# Designing a minibinder against pyridoxal phosphate homeostasis protein

The target is pyridoxal phosphate homeostasis protein from unclassified Elusimicrobiota.

Target sequence: MEASMIRDNLLRVMDRIEKACQRAGRQGREVQLVAVTKTVPVDRILEAVRCGVTDIGESRVQESQEKFQSLAGRAQVRRHLIGRLQRNKAGRAAEIFDCVQSLESARCAQALDRRAKELGKVLDCLIEVKASPEAAKGGVPAEDFEAFIESCRDLENLRLRGLMAIPPYEEDPEGSRPVFRAVRELFSKQVSHFTRPILSMGMSHDLEAAIQEGSTMVRVGRAIFGERPIGPI

Starting binder sequence: SKEEEFKEWLERMMKETRKQIKEVKKAAKEAEKEARLIALILWNQVNSLEDRLASYEIEYKFVVEKIKELKKLQ

A model of the two together, with the target as the first chain:
């Protein structure tokens, strides 16, 4: 039997999740893992699926299309778009993803809904929250949130599931907790708008801090797949 | 003496048995932990399947309504 680095890494990530949940008085099954697969070759993704990964996250629509074509018939996964969505890519995103976590504009929401309706499909969406007032380019500011949700009211082929946040990098993961807490407070205030609610925040570096502040979904790449490969030279 | 040889043999056996107990306890704890972590992975799979089923249920309603509308046009 061949030991898998991915399997061992996955078990270590699940251990981190369980321990963080225990410290927070939560059960480990409250937290869903999304394996971040940008820069990961298909054979490594297939290995992760064999180990039990069911949700994968990709940052770019066009690159994801090729990768997902390679996975077709070989793996059953839920596919999350976790990077910025340009409106002109919304139609393709609706075709190839199950969940868009990076929804931040009414025009993208309308384009996603229109294409999903043509396909007879429903698309899960998380609203990306602006995590920093100063430098963050993406996300819906907290003060605009109710208006944004209202703008989505009649979009019947989108299912609003909750929020996503990417805080500014902090060397000490605990430094992100104020941002995570602010996002959780917004999530709690708006939770009645969400079906089977999801709070997507926390990555390889800071997932413990995010779970302590109420995360229900973490996005982990490096801790599962390792660092960038060391080339021949 | 035979008695001294047996005493020394017992000392060796007790040391080895204590070592084996420690090793087997460690393996048992590792197996228990691994089983819990595998269960969490399985619960992630259940959650993903439930999300997929919820999507199918909505899409099913859409197509049933579409079929009903198309039958009115015949």
């Amino acid at each position: 039997m061949e030991a898998s680095m991915i399997r061992d890494n996955l078990l270590r990530v699940m251990d981190r999740i369980e321990k963080a949940c225990q410290r927070a008085g939560r059960q480990g099954r409250e937290v869903q893992l999304v394996a971040v697969t940008k820069t990961v070759p298909v054979d490594r993704i297939l290995e992760a699926v064999r180990c039990g990964v069911t949700d994968i996250g990709e940052s770019r629509v066009q690159e994801s299309q090729e990768k997902f074509q390679s996975l077709a018939g070989r793996a059953q996964v839920r596919r999350h778009l976790i990077g910025r969505l340009q409106r002109n890519k919304a139609g393709r995103a609706a075709e190839i993803f199950d969940c868009v976590q990076s929804l931040e504009s009414a025009r993208c929401a309308q384009a996603l809904d229109r294409r999903a309706k043509e396909l007879g499909k429903v698309l899960d969406c998380l609203i990306e929250v602006k995590a920093s007032p100063e430098a963050a380019k993406g996300g819906v500011p907290a003060e605009d949130f109710e208006a944004f949700i209202e703008s989505c009211r009649d979009l019947e082929n989108l299912r609003l599931r909750g929020l996503m946040a990417i805080p500014p990098y902090e060397e000490d993961p605990e430094g992100s907790r104020p941002v995570f807490r602010a996002v959780r407070e917004l999530f709690s205030k708006q939770v009645s708008h969400f079906t089977r609610p999801i709070l997507s925040m926390g990555m390889s570096h800071d997932l413990e801090a995010a779970i302590q502040e109420g995360s229900t979904m973490v996005r982990v790449g490096r801790a599962i797949f390792g660092e960038r490969p060391i080339g021949p030279i | 003496s035979k008695e001294e040889e047996f005493k020394e043999w017992l000392e060796r056996m007790m040391k080895e048995t204590r070592k084996q107990i420690k090793e087997v306890k460690k393996a048992a704890k590792e197996a228990e932990k691994e089983a819990r972590l595998i269960a969490l992975i399985l619960w992630n799979q259940v959650n993903s399947l439930e999300d997929r089923l919820a999507s199918y249920e909505i899409e099913y309603k859409f197509v049933v309504e579409k079929i009903k509308e198309l039958k009115k046009l015949q």

Every structure here is predicted, and every verdict on binding is computed from those models rather than measured.

1. How would mutating the binder's aspartate 51 to leucine change the interaction with the target? It is predicted to strengthen it. Asp51 forms salt bridges with the target's Arg161 and Arg196 but sits near its negatively charged Asp124. Leucine gives up the bridges and rests against target Arg78 and Arg196, whose long hydrocarbon stems may suit a nonpolar neighbor. This design becomes the current lead.

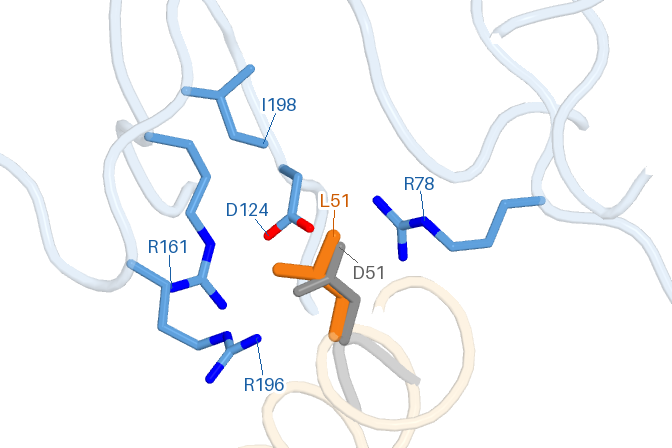
Aspartate 51 to leucine near target Arg78, Asp124, Arg161 and Arg196, with the old side chain gray, the new one orange and target residues blue. The close-ups each come from a single predicted structure, whose polar contacts are dashed; only those that persist from model to model count as bonds in the text.

2. A quick check on serine 48 to histidine: gain, loss, or wash? A large predicted loss. Ser48 hydrogen bonds to the target's Asp55, and with histidine there the binder cannot be placed reliably. The ring is probably too bulky for a spot that fits a small hydroxyl.

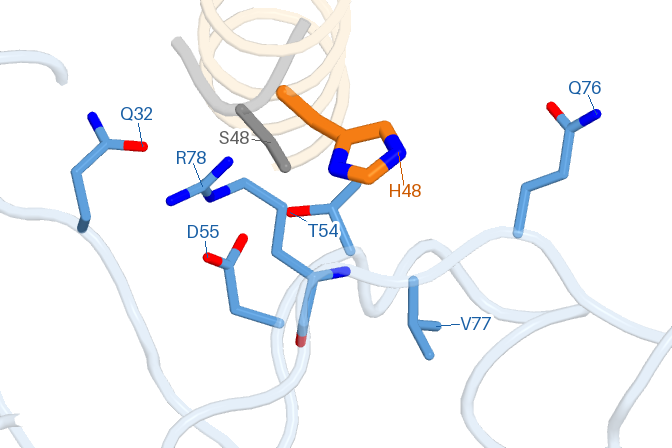
Serine 48 to histidine among target Gln32, Thr54, Asp55 and Arg78.

3. Is the binder improved by phenylalanine 6 to valine, leucine 40 to lysine and asparagine 44 to alanine? It appears not; predicted binding is far worse, and no convincing complex emerges. In the current lead, Phe6 grazes target Gly120, Leu40 lies against target Glu18 and Gly28, and Asn44 hydrogen bonds along the target's Val31, Gln32 and Leu33. Losing the asparagine's amide is a plausible cause, though the mutations are not tested separately.

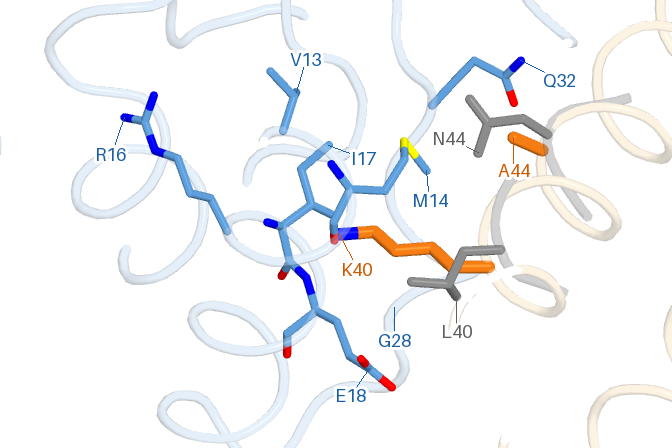
Asparagine 44 to alanine and leucine 40 to lysine, laid onto the earlier design's pose near target Met14, Glu18 and Gln32.

4. Suppose the mutation is leucine 40 to methionine: what happens to binding? Predicted binding decreases. Methionine keeps the contacts with target Glu18 and Gly28 and also reaches Met14 and Ile17, but the binder's Asn44 loses a hydrogen bond to target Gln32. The longer, more flexible side chain may buy its reach at the expense of nearby geometry.

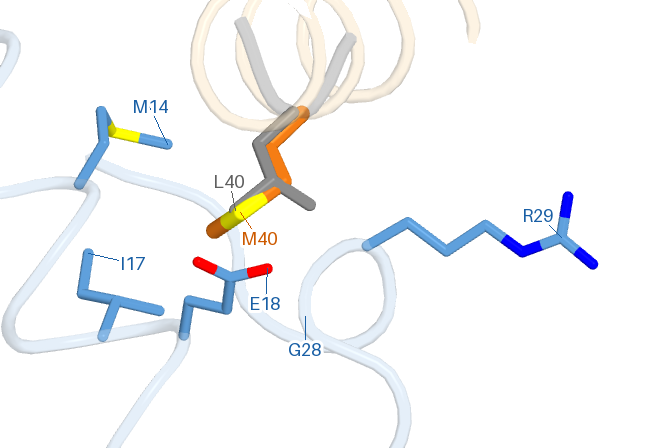
Leucine 40 to methionine beside target Met14, Ile17, Glu18 and Gly28.

5. How would arginine 36 to valine, leucine 40 to arginine and isoleucine 41 to tyrosine change the interaction? They are expected to weaken it greatly. The model finds no dependable binding arrangement. Valine cannot keep Arg36's salt bridges to target Asp15 and Glu18, arginine brings charge to Leu40's packing site, and tyrosine may crowd Ile41's place against target Leu10, Met14 and Gly52. Any of these could contribute.

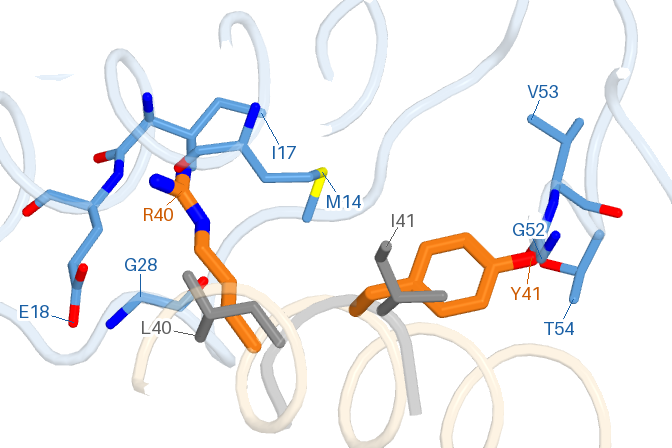
Isoleucine 41 to tyrosine and leucine 40 to arginine, laid onto the earlier design's pose near target Met14, Glu18 and Gly52.

6. Arginine 36 to histidine, leucine 51 to isoleucine and phenylalanine 62 to glutamate: gain, loss, or wash? A large computed loss. His36 hydrogen bonds to target Glu18 but lacks arginine's salt bridges. Ile51 keeps target Arg78 and touches Arg161 in place of Arg196. Glu62 trades the ring's packing against target Val122 and Glu156 for a hydrogen bond to Asn157. The new polar contacts seem not to repay what the combination removes.

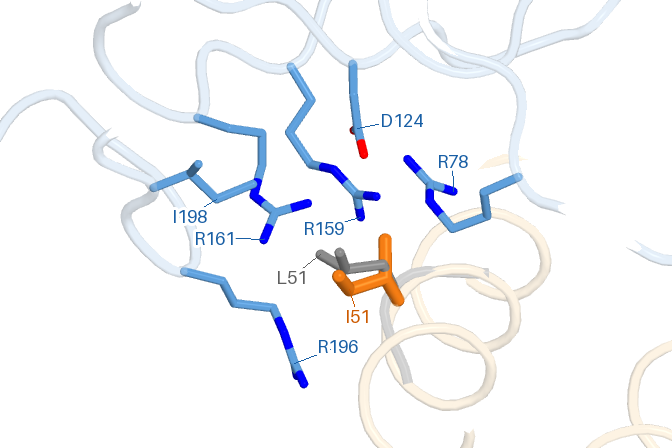
Leucine 51 to isoleucine among target Arg78, Arg161 and Arg196.

7. Is the binder improved by arginine 36 to lysine, isoleucine 41 to methionine and glutamine 45 to threonine? Apparently not; modelled binding worsens. Lys36 keeps the salt bridge to target Glu18 but not Asp15, Met41 exchanges target Leu10 for Val53, and Thr45 still meets target Thr54. The binder's Ser48 gains contacts while its Asn44 loses a hydrogen bond to target Gln32, so the cost cannot be pinned on one mutation.

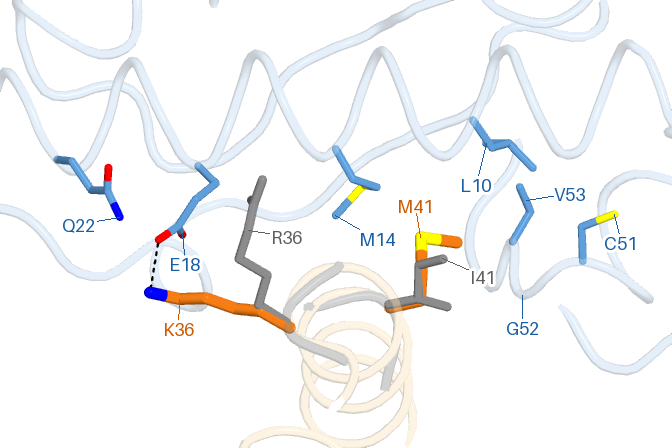
Isoleucine 41 to methionine and arginine 36 to lysine near target Leu10, Met14, Glu18 and Val53.

8. What happens to binding with leucine 51 to aspartate and serine 55 to asparagine? It is predicted to decrease. Asp51 regains its salt bridges to target Arg161 and Arg196. Where Ser55 hardly reaches the target, Asn55 hydrogen bonds to target Asp124, Arg159 and the Val122 backbone. Polar groups must shed water to make such bonds, which may cancel their benefit.

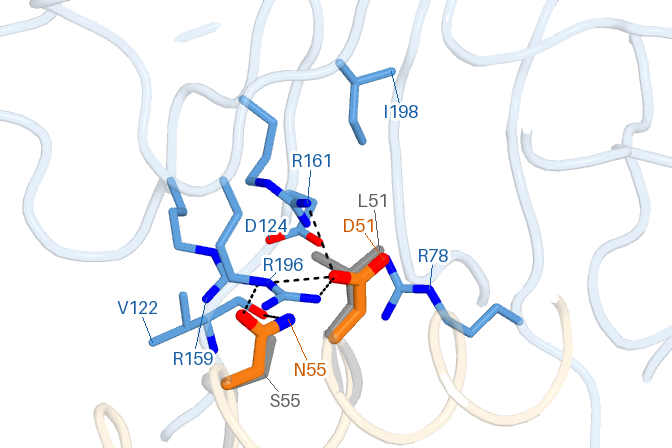
Leucine 51 to aspartate and serine 55 to asparagine near target Val122, Asp124, Arg159 and Arg161.

9. How would asparagine 47 to arginine and isoleucine 58 to leucine change the interaction? In the prediction, they strengthen it. Asn47 hydrogen bonds to target Gln32 and the Arg29 backbone, whereas Arg47 only brushes Gln32. Leu58 sits against target Val122 and Arg159 just as isoleucine does. The contacts do not explain the gain. Both mutations join Leu51 in the current lead.

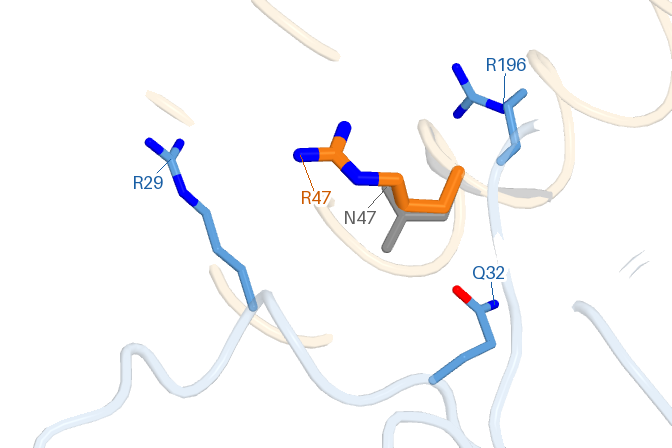
Asparagine 47 to arginine beside target Arg29, Gln32 and Arg196.

10. A quick check on leucine 51 to aspartate alone: gain, loss, or wash? A large predicted loss. Aspartate swaps packing against target Arg196 for salt bridges to Arg161 and Arg196. Farther away, the binder's Arg36 loses its bridge to target Asp15, although its Lys33 and Glu34 gain bridges. In this background, the cost of partly burying a charge may outweigh the pairing.

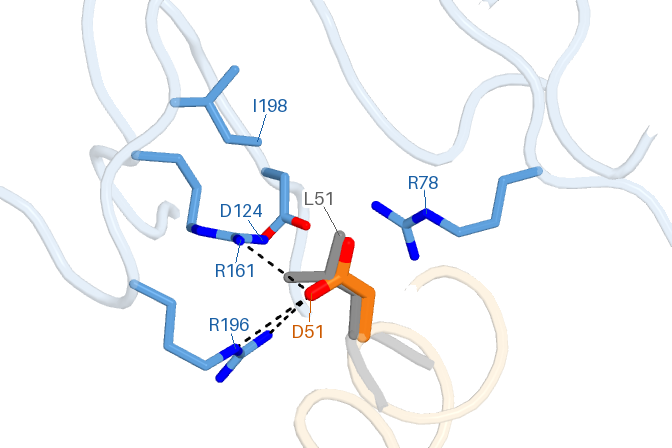
Leucine 51 to aspartate among target Arg78, Asp124, Arg161 and Arg196.

11. Is the binder improved by arginine 36 to glutamate, isoleucine 41 to glycine and arginine 47 to lysine? It appears not; predicted binding falls sharply, with no trustworthy placement on the target. Glu36 would face the like charges of target Asp15 and Glu18, and glycine removes Ile41's nonpolar packing while tending to loosen a helix. Lys47 looks milder, since Arg47 only skims target Gln32, but its effect is not isolated.

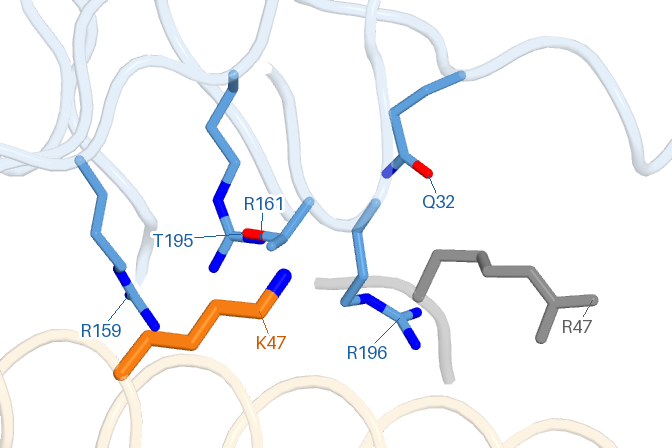
Arginine 47 to lysine, laid onto the earlier design's pose near target Gln32 and Arg196.

12. Take serine 55 to tyrosine with phenylalanine 62 to histidine: what happens to binding? It is expected to decrease greatly, and the model cannot settle on a complex. Tyrosine may be too large for Ser55's spot beside target Val122 and Asp124. Histidine is also more polar than Phe62, which leans on target Val122, Glu156 and Asn157.

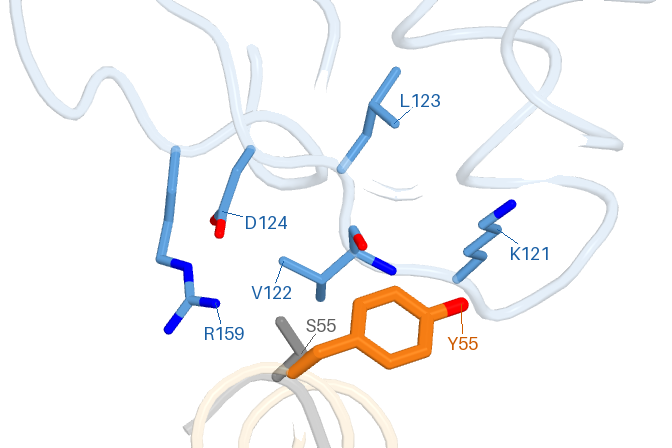
Serine 55 to tyrosine, laid onto the earlier design's pose near target Val122, Asp124 and Arg159.

13. How would alanine 35 to aspartate, leucine 51 to aspartate and serine 55 to valine change the interaction? They are predicted to strengthen it. Binder position 35, in a loop, makes no lasting target contact before or after. Asp51 again bridges to target Arg161 and Arg196, and Val55 packs against target Val122, which serine scarcely reaches. Since Asp51 alone is harmful, one or both companions must offset or alter its effect, plausibly through valine's nonpolar contact. All three mutations pass into the current lead.

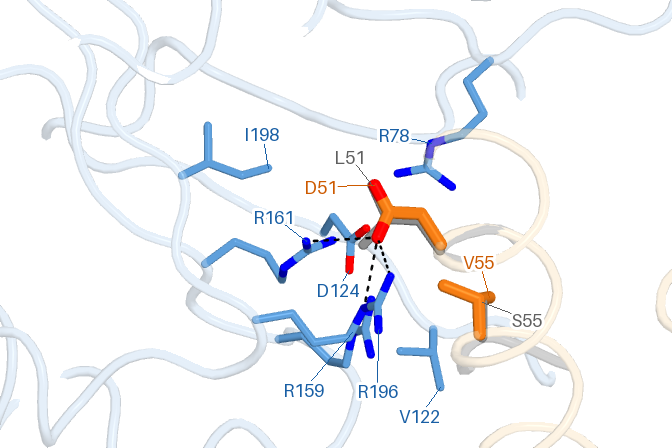
Leucine 51 to aspartate and serine 55 to valine near target Arg78, Val122, Arg161 and Arg196.

14. Tryptophan 43 to glutamate and alanine 54 to serine: gain, loss, or wash? A predicted wash. Glu43 lies against target Arg29 as tryptophan does, and Ser54 turns a glancing contact with target Arg159 into a hydrogen bond. Either both mutations matter little or their effects cancel, and neither is kept.

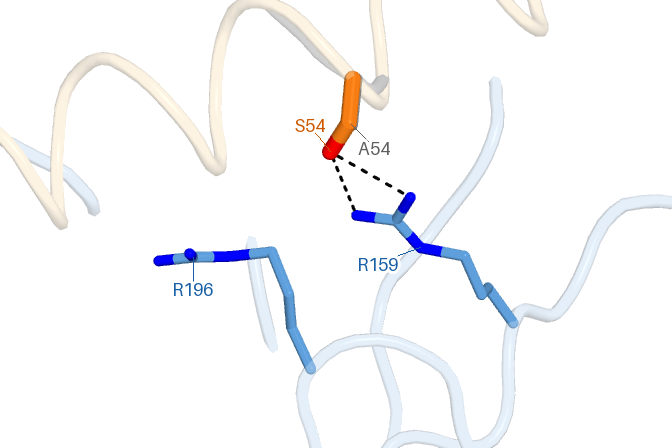
Alanine 54 to serine beside target Arg159 and Arg196.

15. Is the binder improved by arginine 36 to threonine and arginine 52 to glutamine? It appears not; predicted binding hardly changes. Thr36 still touches target Glu18, losing the salt bridges but also a possible repulsion from target Lys19. Gln52 hydrogen bonds to target Arg78 instead of the Val77 backbone. These trades may balance, and the current lead stands.

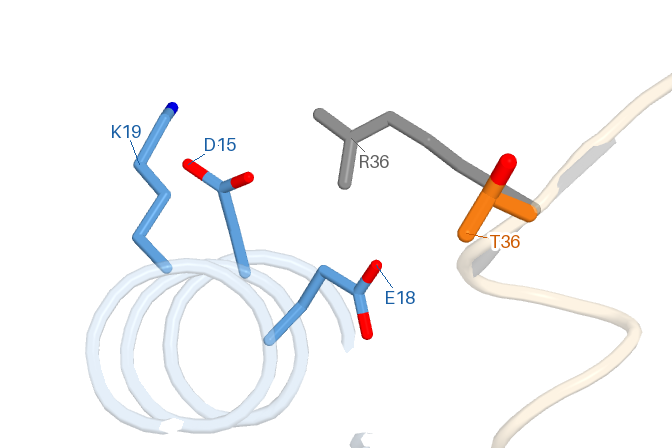
Arginine 36 to threonine beside target Asp15, Glu18 and Lys19.

16. What happens to binding with phenylalanine 6 to glutamine, arginine 36 to lysine and asparagine 44 to serine? Computed binding decreases. Gln6 largely loses phenylalanine's contact with target Gly120, and Lys36 makes no salt bridge. Ser44 keeps only the hydrogen bond from its own backbone to target Gln32, probably being too short to reach Val31 and Leu33. The binder also loses contacts with target Leu10, Leu11 and Asp55, suggesting a looser fit overall.

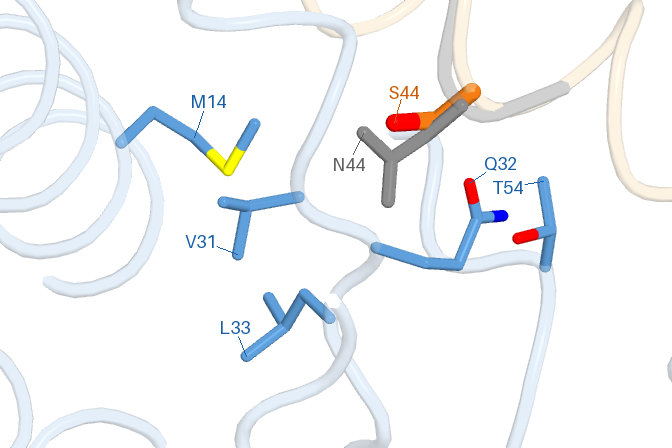
Asparagine 44 to serine beside target Val31, Gln32 and Leu33.

The best overall is design 13, predicted to bind far better than the start. It carries alanine 35 to aspartate, asparagine 47 to arginine, serine 55 to valine and isoleucine 58 to leucine, with position 51 back at its original aspartate.

Final sequence: SKEEEFKEWLERMMKETRKQIKEVKKAAKEAEKEDRLIALILWNQVRSLEDRLAVYELEYKFVVEKIKELKKLQ

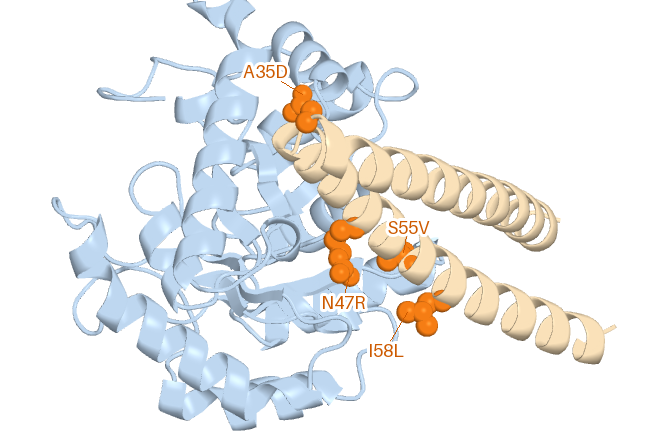
The final complex, with the target pale blue, the binder pale orange and side chains that differ from the start as orange spheres.

The predictions favor a binder whose second helix carries the interface, with nonpolar patches flanking a polar center. At one end, Leu37, Leu40 and Ile41 cover the target's surface around Leu10, Leu11, Met14 and Glu18, and even methionine is a poorer choice at 40. At the other, Val55, Leu58 and Phe62 gather around target Val122. In between, the models favor an amide at 44 to bond with the target's backbone at Val31 and Leu33, and a small hydroxyl at 48 facing target Asp55.

Binder position 51, among the target's arginines, depends on context: leucine wins the direct comparisons, yet aspartate serves in the best design alongside Asp35 and Val55. Arg36 pairs with target Asp15 and Glu18, but it, Trp43 and Arg52 each look replaceable in some combinations. The predictions argue against bulk at 48. Less certainly, because these mutations come in groups, they also disfavor large rings at 41 or 55, glycine at 41, positive charge at 40, a shorter side chain at 44 and polar replacements for Phe62.